# Mutations in a minibinder against a peptidyl-prolyl cis-trans isomerase

The target is a peptidyl-prolyl cis-trans isomerase from Actinomycetes.

Target sequence: MRNSIKILTVATALVTGVSLAGCSSDDDSSTAKTTNSARSSAAAPTVDTRPECSVDAVTVTGDAGARPQITIPDDCAPPTQLLIKDITPGTGTEVAAGNDATVQYDLVTWSDKVEKDASWNRGEPFTVENVGQAQVIDGWNQGLIGLKEGGRRLLIVPPTLGYGRGGNGIKPNETLVFVIDAVSVAPGTAG

Starting binder sequence: MKAYLFYDEEEDTYLVVDADTRIAYEFDRELFRELYRELAVWFLEKYGRQIIVLSAYDYNKDLENPEDYEIDETQQEVFEFLLKKVLKRLAQ

Structure prediction before any mutation:
Amino acid sequence: MRNSIKILTVATALVTGVSLAGCSSDDDSSTAKTTNSARSSAAAPTVDTRPECSVDAVTVTGDAGARPQITIPDDCAPPTQLLIKDITPGTGTEVAAGNDATVQYDLVTWSDKVEKDASWNRGEPFTVENVGQAQVIDGWNQGLIGLKEGGRRLLIVPPTLGYGRGGNGIKPNETLVFVIDAVSVAPGTAG
Amino acid sequence: MKAYLFYDEEEDTYLVVDADTRIAYEFDRELFRELYRELAVWFLEKYGRQIIVLSAYDYNKDLENPEDYEIDETQQEVFEFLLKKVLKRLAQ
Repeated sequence: MRNSIKILTVATALVTGVSLAGCSSDDDSSTAKTTNSARSSAAAPTVDTRPECSVDAVTVTGDAGARPQITIPDDCAPPTQLLIKDITPGTGTEVAAGNDATVQYDLVTWSDKVEKDASWNRGEPFTVENVGQAQVIDGWNQGLIGLKEGGRRLLIVPPTLGYGRGGNGIKPNETLVFVIDAVSVAPGTAG
Repeated sequence: MKAYLFYDEEEDTYLVVDADTRIAYEFDRELFRELYRELAVWFLEKYGRQIIVLSAYDYNKDLENPEDYEIDETQQEVFEFLLKKVLKRLAQ
């Protein structure tokens, strides 16, 4: 069912928390989300002396073509290099430099283990034009090469190949964990 | 204009909240896709890269702790863009 825009007051929309309501009262208590996200935050500036996680330390469940579940461990340091693992090998066209790749993706940030974005939430795949020289983070330009249509790939992206000093909801020095499904691969229009 | 974007997984809806007026605007996934396409064009023109991260807050979890919402300048501009587009559609 398609809805237009429904207008709510802040008291109605935000009252699910601990508002001291003088003018708004709902009989619907805030429903506790069944999603229990582990939260990890470190006080800066802590030097992490733990061994770096291998790519296999990150657990990905769910079949290719469905929204994944990504679990980041607590007992090793975030990797400092781009790590790549094909979770589901694809059988179709392989992404090469210059191709356009249409993908579904899910992003979880390492430090807090919070899903920051997912194309799955929008119900629409995302197209990367001119892979290798695309206007995306360097970790995608490097990490999408070789991914095949129908495949699912785990990318662990260090800050230097991601958002570096941060931005757009990403903290400085954040390691990014992507699960990416290649939906289709086409010859690039940018050449 | 200070705005926040939330996603309600249970209702499969998005809410953009105007912190100044304390009004929330709830809309469905289909309208969100239209707005996202407009956002993607604007973001690429302004920042020279495609938007990969659109950090919507969890409506059912994050509304309880508004002081925990630290938004950077880029994220603030993205949320403000969405609010302006929603308001424009309401004024039609």

All structures and changes in binding described here come from prediction, not measurement.

## Round 1: Ile51 to Pro

The Ile51 to Pro variant is predicted to bind far less tightly than the starting design, which remains the baseline. Ile51 lies in a binder loop and only grazes target Phe126 and Asn168, yet with proline the binder cannot be placed reliably. Proline restricts the backbone and removes its amide hydrogen, so it may distort a loop whose neighbouring residues hydrogen-bond to the target.

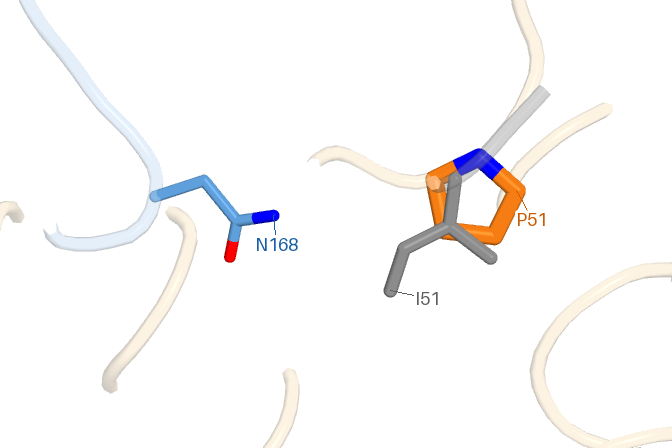
Ile51 to Pro, overlaid on the earlier pose near target Asn168, with the old side chain gray, the new one orange and the target blue. Throughout, dashed lines are the polar contacts of just the one model drawn; the text goes by what most predictions agree on, which may be fewer bonds.

## Round 2: Phe27 to His, Arg49 to Ser, Lys61 to Gln

The predicted effect of these mutations is strongly unfavorable, and they are dropped. In the baseline binder, Phe27 on strand 3 brushes target Ser4 and Ile5, loop residue Arg49 rests against target Gln135, and Lys61 on helix 2 has no lasting contact. The variant has no dependable binding geometry, so the responsible change cannot be identified.

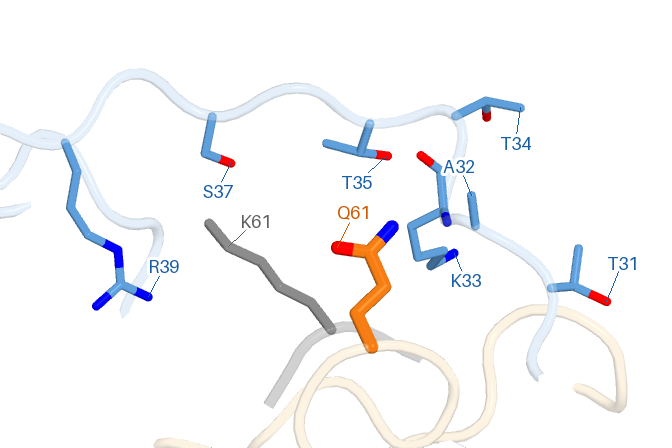
Lys61 to Gln, overlaid on the earlier pose, with target Thr31 to Thr35, Ser37 and Arg39.

## Round 3: Tyr25 to Glu

After Tyr25 to Glu, the modelled interface is plausibly much less stable, and the baseline stands. On binder strand 3, the tyrosine lies against target Ile5 and Ile7; with glutamate, no reliable complex emerges. An aromatic ring can cover these hydrophobic side chains, whereas a carboxylate is probably costly to bury there.

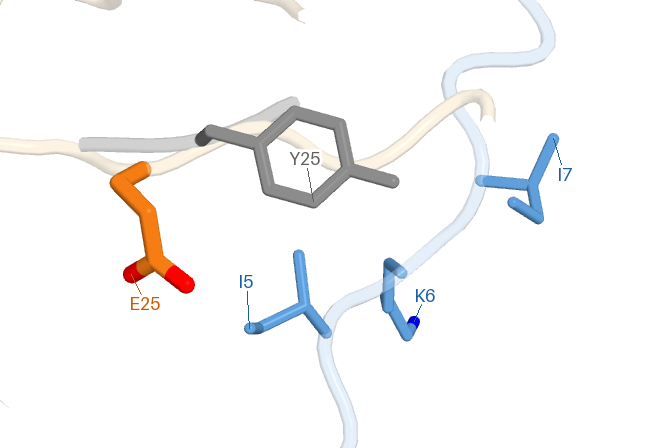
Tyr25 to Glu beside target Ile5, Lys6 and Ile7.

## Round 4: Tyr36 to Phe, Ile52 to Asp, Ser55 to Tyr

Under these mutations, predicted affinity falls sharply, and none is kept. Binder Tyr36 on helix 1 originally meets target Arg122, while loop residue Ser55 skims target Lys116. Binder Ile52 nestles among target Tyr105, Val136, Ile137, Trp140 and Phe178. A charge in that hydrophobic pocket is a likely liability, although the variant's placement is uncertain and aspartate is not tested alone.

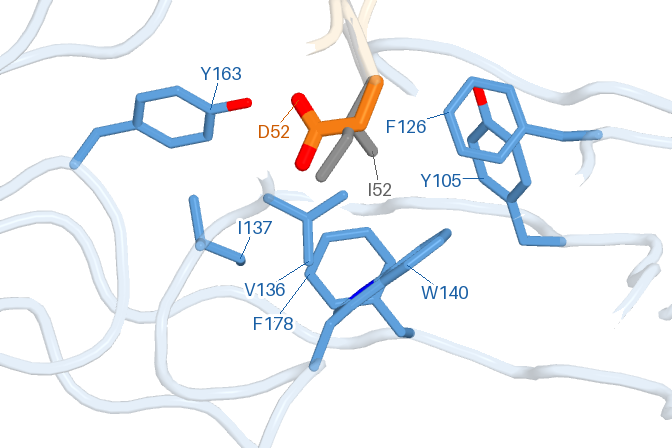
Ile52 to Asp, overlaid on the earlier pose, among target residues including Tyr105, Val136, Ile137 and Trp140.

## Round 5: Ile51 to Leu

The computed effect of Ile51 to Leu, judged against the baseline, is an improvement, and leucine is carried forward. It keeps the loop's light contact with target Phe126 and Asn168 and also brushes target Tyr105, while binder Leu63 loses contact with target Leu14. These small differences do not explain the gain. Unlike proline, leucine may let the loop settle comfortably.

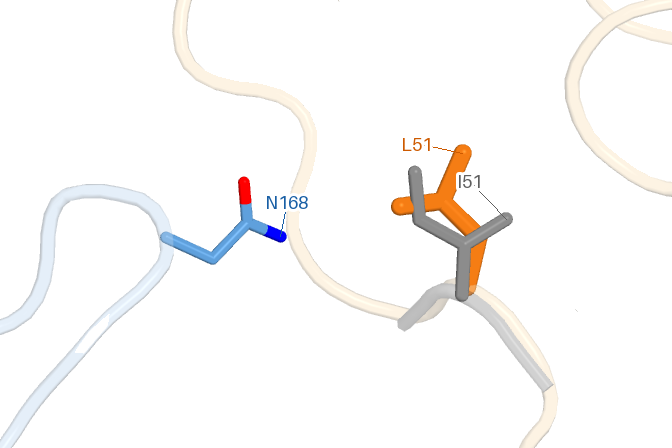
Ile51 to Leu near target Asn168.

## Round 6: Tyr57 to Phe, Pro66 to Phe, Asp68 to Asn

The binder carrying these loop mutations is predicted to outperform the baseline, and replaces it. None of the original residues contacts the target consistently, nor do Phe57 and Asn68. Phe66, however, reaches target Val10. Binder Arg22 gains a hydrogen bond to that valine's backbone, while binder Leu31 loses contact with target Asn3. Hydrophobic cover for the valine could explain the benefit, but no mutation is isolated.

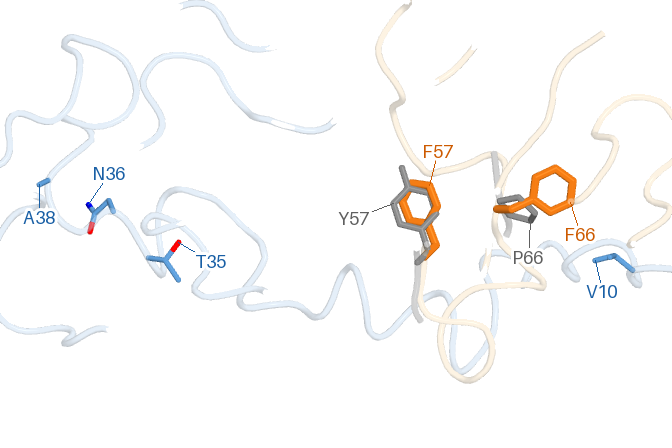
Pro66 to Phe and Tyr57 to Phe, with target Val10, Thr35, Asn36 and Ala38.

## Round 7: Tyr14 to Trp, Phe43 to Tyr, Leu44 to Lys, Leu90 to Ala

This variant is expected to bind more tightly and becomes the baseline. On binder strand 2, Trp14 lies against target Asn121 and Arg122, where tyrosine only grazed the former. On helix 1, Tyr43 adds a hydroxyl and hydrogen-bonds to target Asn168, and Lys44 trades leucine's contact with target Gln135 for a salt bridge to Glu129. On helix 3, the shorter Ala90 scarcely reaches target Ile5.

Elsewhere, binder Tyr7 gains contact with target Asn121, binder Glu9 pairs with target Arg67, and binder Arg29 bonds to the backbone of target Trp120. Binder Tyr36 loses a hydrogen bond to target Arg122, and binder Ile52 loses packing against target Tyr105 and Phe178. The broader ring and new polar pairings may together outweigh these losses.

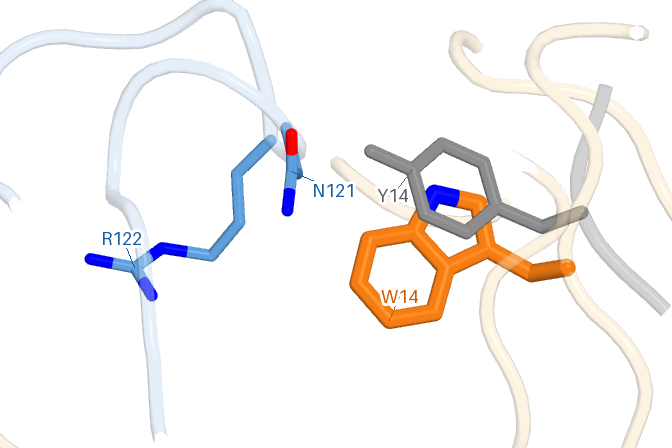
Tyr14 to Trp beside target Asn121 and Arg122.

## Round 8: Tyr7 to Arg, Tyr25 to Gln, Ala90 to Val

The prediction for this set is strongly unfavorable, leaving the baseline unchanged. Beforehand, binder Tyr7 on strand 1 meets target Asn121, binder Tyr25 covers target Ile5 and Ile7, and binder Ala90 skims that same Ile5. No trustworthy arrangement is found afterwards. Together with round 3, this suggests that even an uncharged polar residue replaces Tyr25 poorly, though the accompanying mutations may contribute.

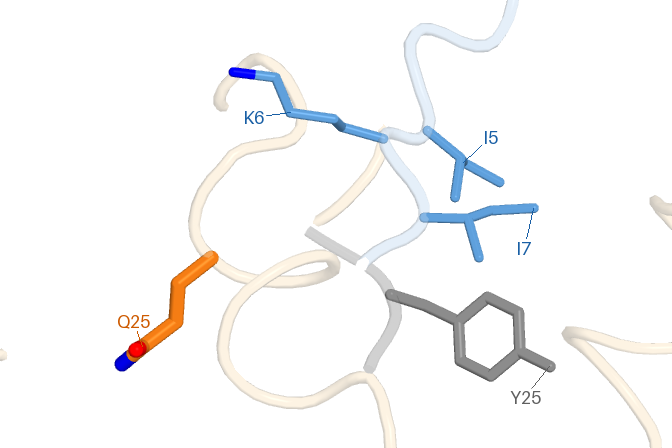
Tyr25 to Gln, overlaid on the earlier pose, beside target Ile5, Lys6 and Ile7.

## Round 9: Tyr7 to His, Arg49 to Tyr, Asp72 to His

The computed interface is plausibly far less stable after these mutations, which are discarded. Binder His7 still meets target Asn121. In the binder's loops, Tyr49 rests against target Gln135 and Val136 but lacks arginine's bond to the Val136 backbone. Binder His72 touches target Gly169, giving up aspartate's contact with Gly167 and its bonds to the Asn168 and Gly169 backbone. The binder shifts, and its Arg29 loses the bond to target Trp120. The new packing apparently cannot repay the lost hydrogen bonds.

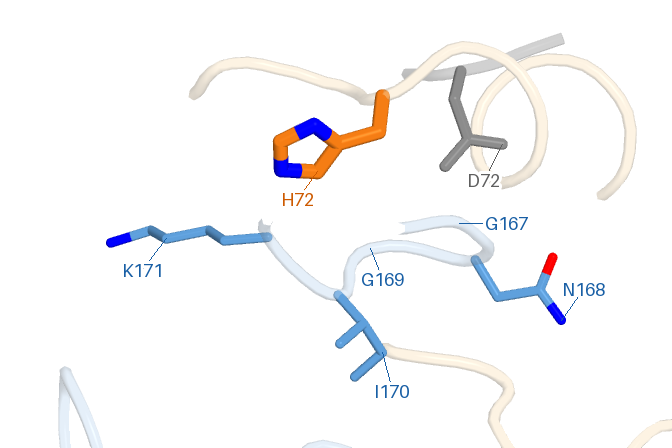
Asp72 to His beside the target segment from Gly167 to Lys171.

## Round 10: Leu54 to His, Asn60 to Tyr, Val86 to Met

Modelled affinity drops steeply under this combination, so the baseline is retained. Binder loop residue Leu54 bonds through its backbone to target Asp117, Asn60 on helix 2 has no persistent partner, and Val86 on helix 3 meets target Ile5. The variant cannot be positioned with confidence, and the old contacts do not reveal why.

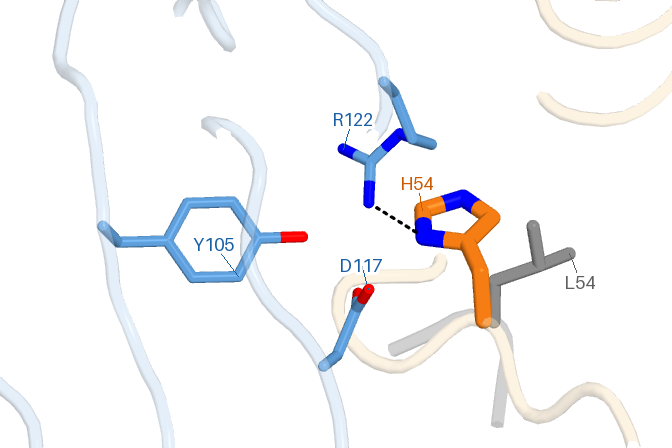
Leu54 to His with target Tyr105, Asp117 and Arg122.

## Round 11: Arg22 to Leu, Ala24 to Phe, Arg29 to Tyr, Val86 to Met

The predicted effect is a large reduction in binding, and the set is dropped. Binder Arg22 and Ala24 pair strand 3 with target Val10 and Leu8, backbone to backbone. Binder Arg29 on helix 1 bonds to the backbone of target Trp120 and Arg122, and binder Val86 adjoins target Ile5. No credible complex remains. Crowded strand pairing or lost arginine hydrogen bonds could be responsible, as could Met86, shared with round 10.

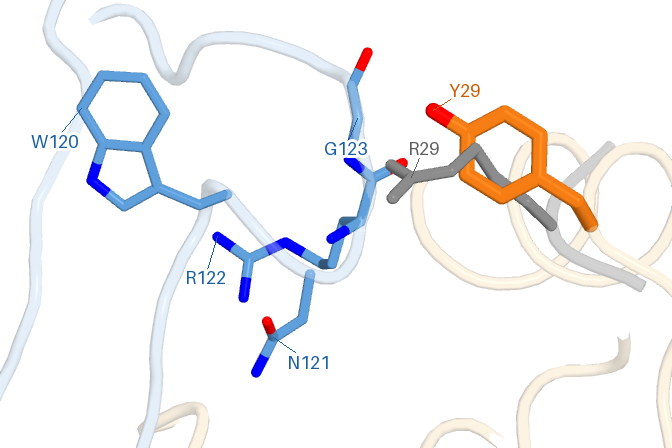
Arg29 to Tyr, overlaid on the earlier pose, with target Trp120, Asn121, Arg122 and Gly123.

## Round 12: Tyr25 to Asp, Gln50 to Ser, Ser55 to Tyr

This variant is predicted to bind much more weakly and is not adopted. Its bound geometry is unresolved. In the baseline, binder loop residue Gln50 lies against target Phe126 and Val136 and bonds to the backbone of Thr127, Glu129 and Gln135; serine is probably too short to do all this. Binder Ser55 bonds to the backbone of target Lys116 and Asn168. However, binder position 25 again brings a carboxylate to the target's isoleucines, which might alone explain the decline.

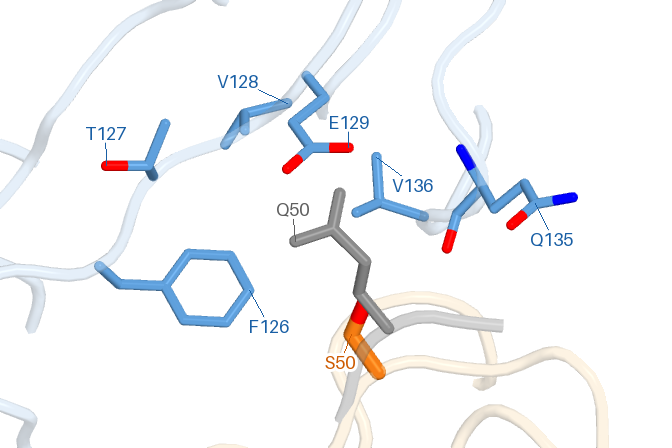
Gln50 to Ser, overlaid on the earlier pose, with target Phe126 through Glu129, Gln135 and Val136.

## Round 13: Phe27 to Lys, Arg29 to Asn, Leu54 to Lys, Ala56 to Trp

The computed verdict is strongly unfavorable, and the baseline holds. Binder Phe27 lightly contacts target Ser4 and Ile5, binder Leu54 bonds to target Asp117, and binder loop residue Ala56 grazes target Lys116. The variant has no reliable placement. Asparagine, like tyrosine earlier, may be unable to reproduce Arg29's bonds to the target backbone, but neither replacement is tested alone.

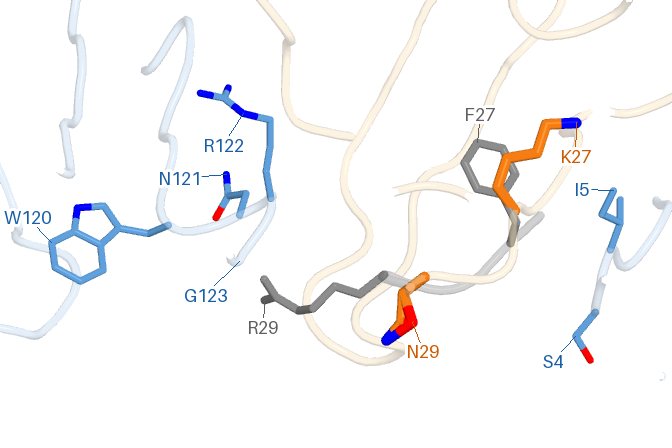
Arg29 to Asn and Phe27 to Lys, overlaid on the earlier pose, with target Ser4, Ile5 and Trp120 through Gly123.

## Round 14: Val41 to Lys, Ser55 to His, Arg89 to Trp

The modelled interface is plausibly more stable after these mutations, and all enter the baseline. Binder position 41 on helix 1 has no lasting contact before or after. Binder His55 leans on target Lys116 and bonds to its backbone, replacing serine's bonds to Lys116 and Asn168. On helix 3, Trp89 covers target Ile5, which arginine only skimmed. Binder Glu26, Arg37 and Gln75 gain packing against target Leu8, Glu124 and Asn168, respectively. Greater surface burial may underlie the joint gain.

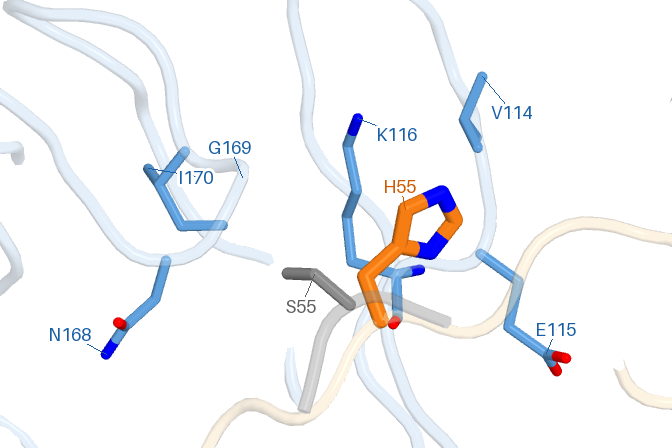
Ser55 to His with target Val114 through Lys116 and Asn168 through Ile170.

## Round 15: Glu9 to Asp, Lys44 to Leu, Ile52 to Tyr

Expected affinity goes down sharply, and these mutations are discarded. In a binder loop, the shorter Asp9 loses the salt bridge to target Arg67, while binder Leu44 loses that to target Glu129. Binder Tyr52 stays in the pocket, reaching target Phe178 and bonding to the Ile137 backbone.

Binder Val53 and His55 gain backbone bonds to target Asn168 and Lys116. However, binder Glu26 loses its salt bridge to target Lys6, binder Arg37 its packing against target Glu124, and binder Tyr43 its bond to target Asn168. Lost polar pairings may dominate, leaving tyrosine's own effect unknown.

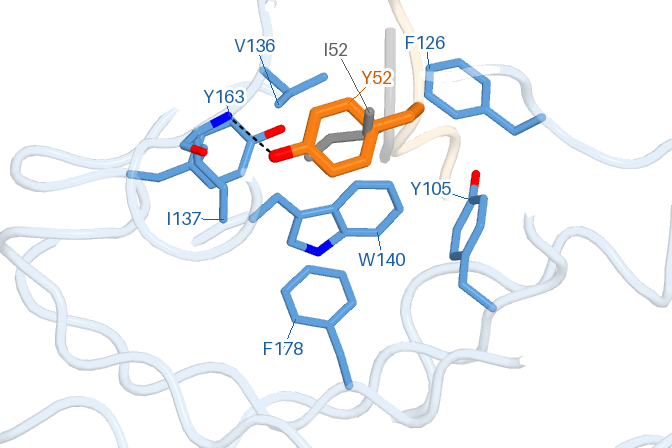
Ile52 to Tyr among target residues including Tyr105, Phe126, Ile137, Trp140 and Phe178.

## Round 16: Gly48 to Tyr

The binder carrying Gly48 to Tyr roughly matches the baseline in predicted binding, so glycine stays. This loop position goes from brushing target Gln135 to bonding with it through the binder backbone. Meanwhile, binder Glu26 loses its packing and salt bridge with target Lys6, which may cancel the gain.

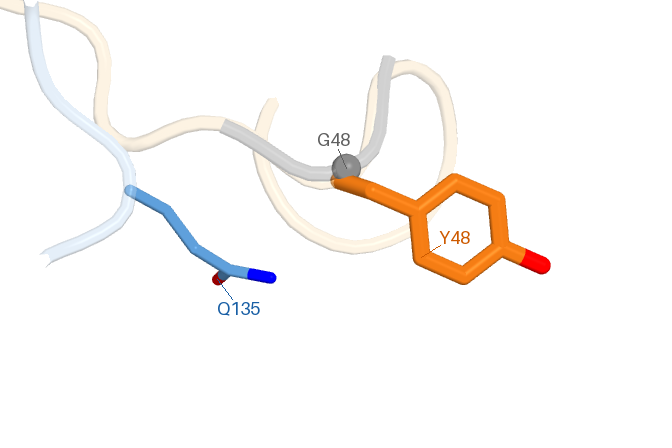
Gly48 to Tyr beside target Gln135.

## The resulting design and what the predictions favor

The best design comes from round 14, accumulates the mutations of rounds 5, 6, 7 and 14, and is predicted to bind far better than the start.

Final binder sequence: MKAYLFYDEEEDTWLVVDADTRIAYEFDRELFRELYRELAKWYKEKYGRQLIVLHAFDYNKDLENFENYEIDETQQEVFEFLLKKVLKWAAQ

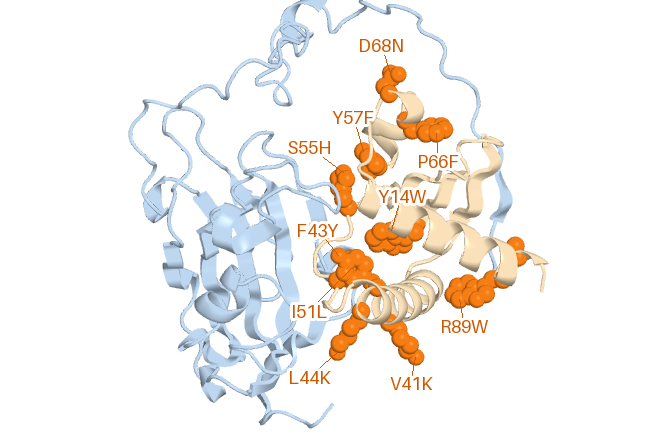
The whole final complex, with the target pale blue, the binder pale orange and side chains that differ from the start as orange spheres.

Along target Ile5 through Val10, the predictions favor backbone pairing by binder residues 22, 24 and 26, surrounded by hydrophobic cover from Tyr25, Phe27, Phe66 and Trp89. At the target's pocket, they favor a binder loop with leucine at 51, a long hydrogen-bonding side chain at 50, and nonpolar residues at 52 and 53. Around these sites, favored binders place Trp14 against target Asn121 and Arg122, offer hydrogen bonds from Arg29, Tyr43, Arg49, His55 and Asp72, and form salt bridges through Glu9, Glu26, Arg37 and Lys44.

The clearest binder mutations to avoid are proline at 51 and glutamate at 25, each tested alone. More tentatively, because the evidence comes from combined mutations, the predictions disfavor other nonaromatic polar residues at 25, a charge at 52, and removal of the surrounding hydrogen bonds and salt bridges.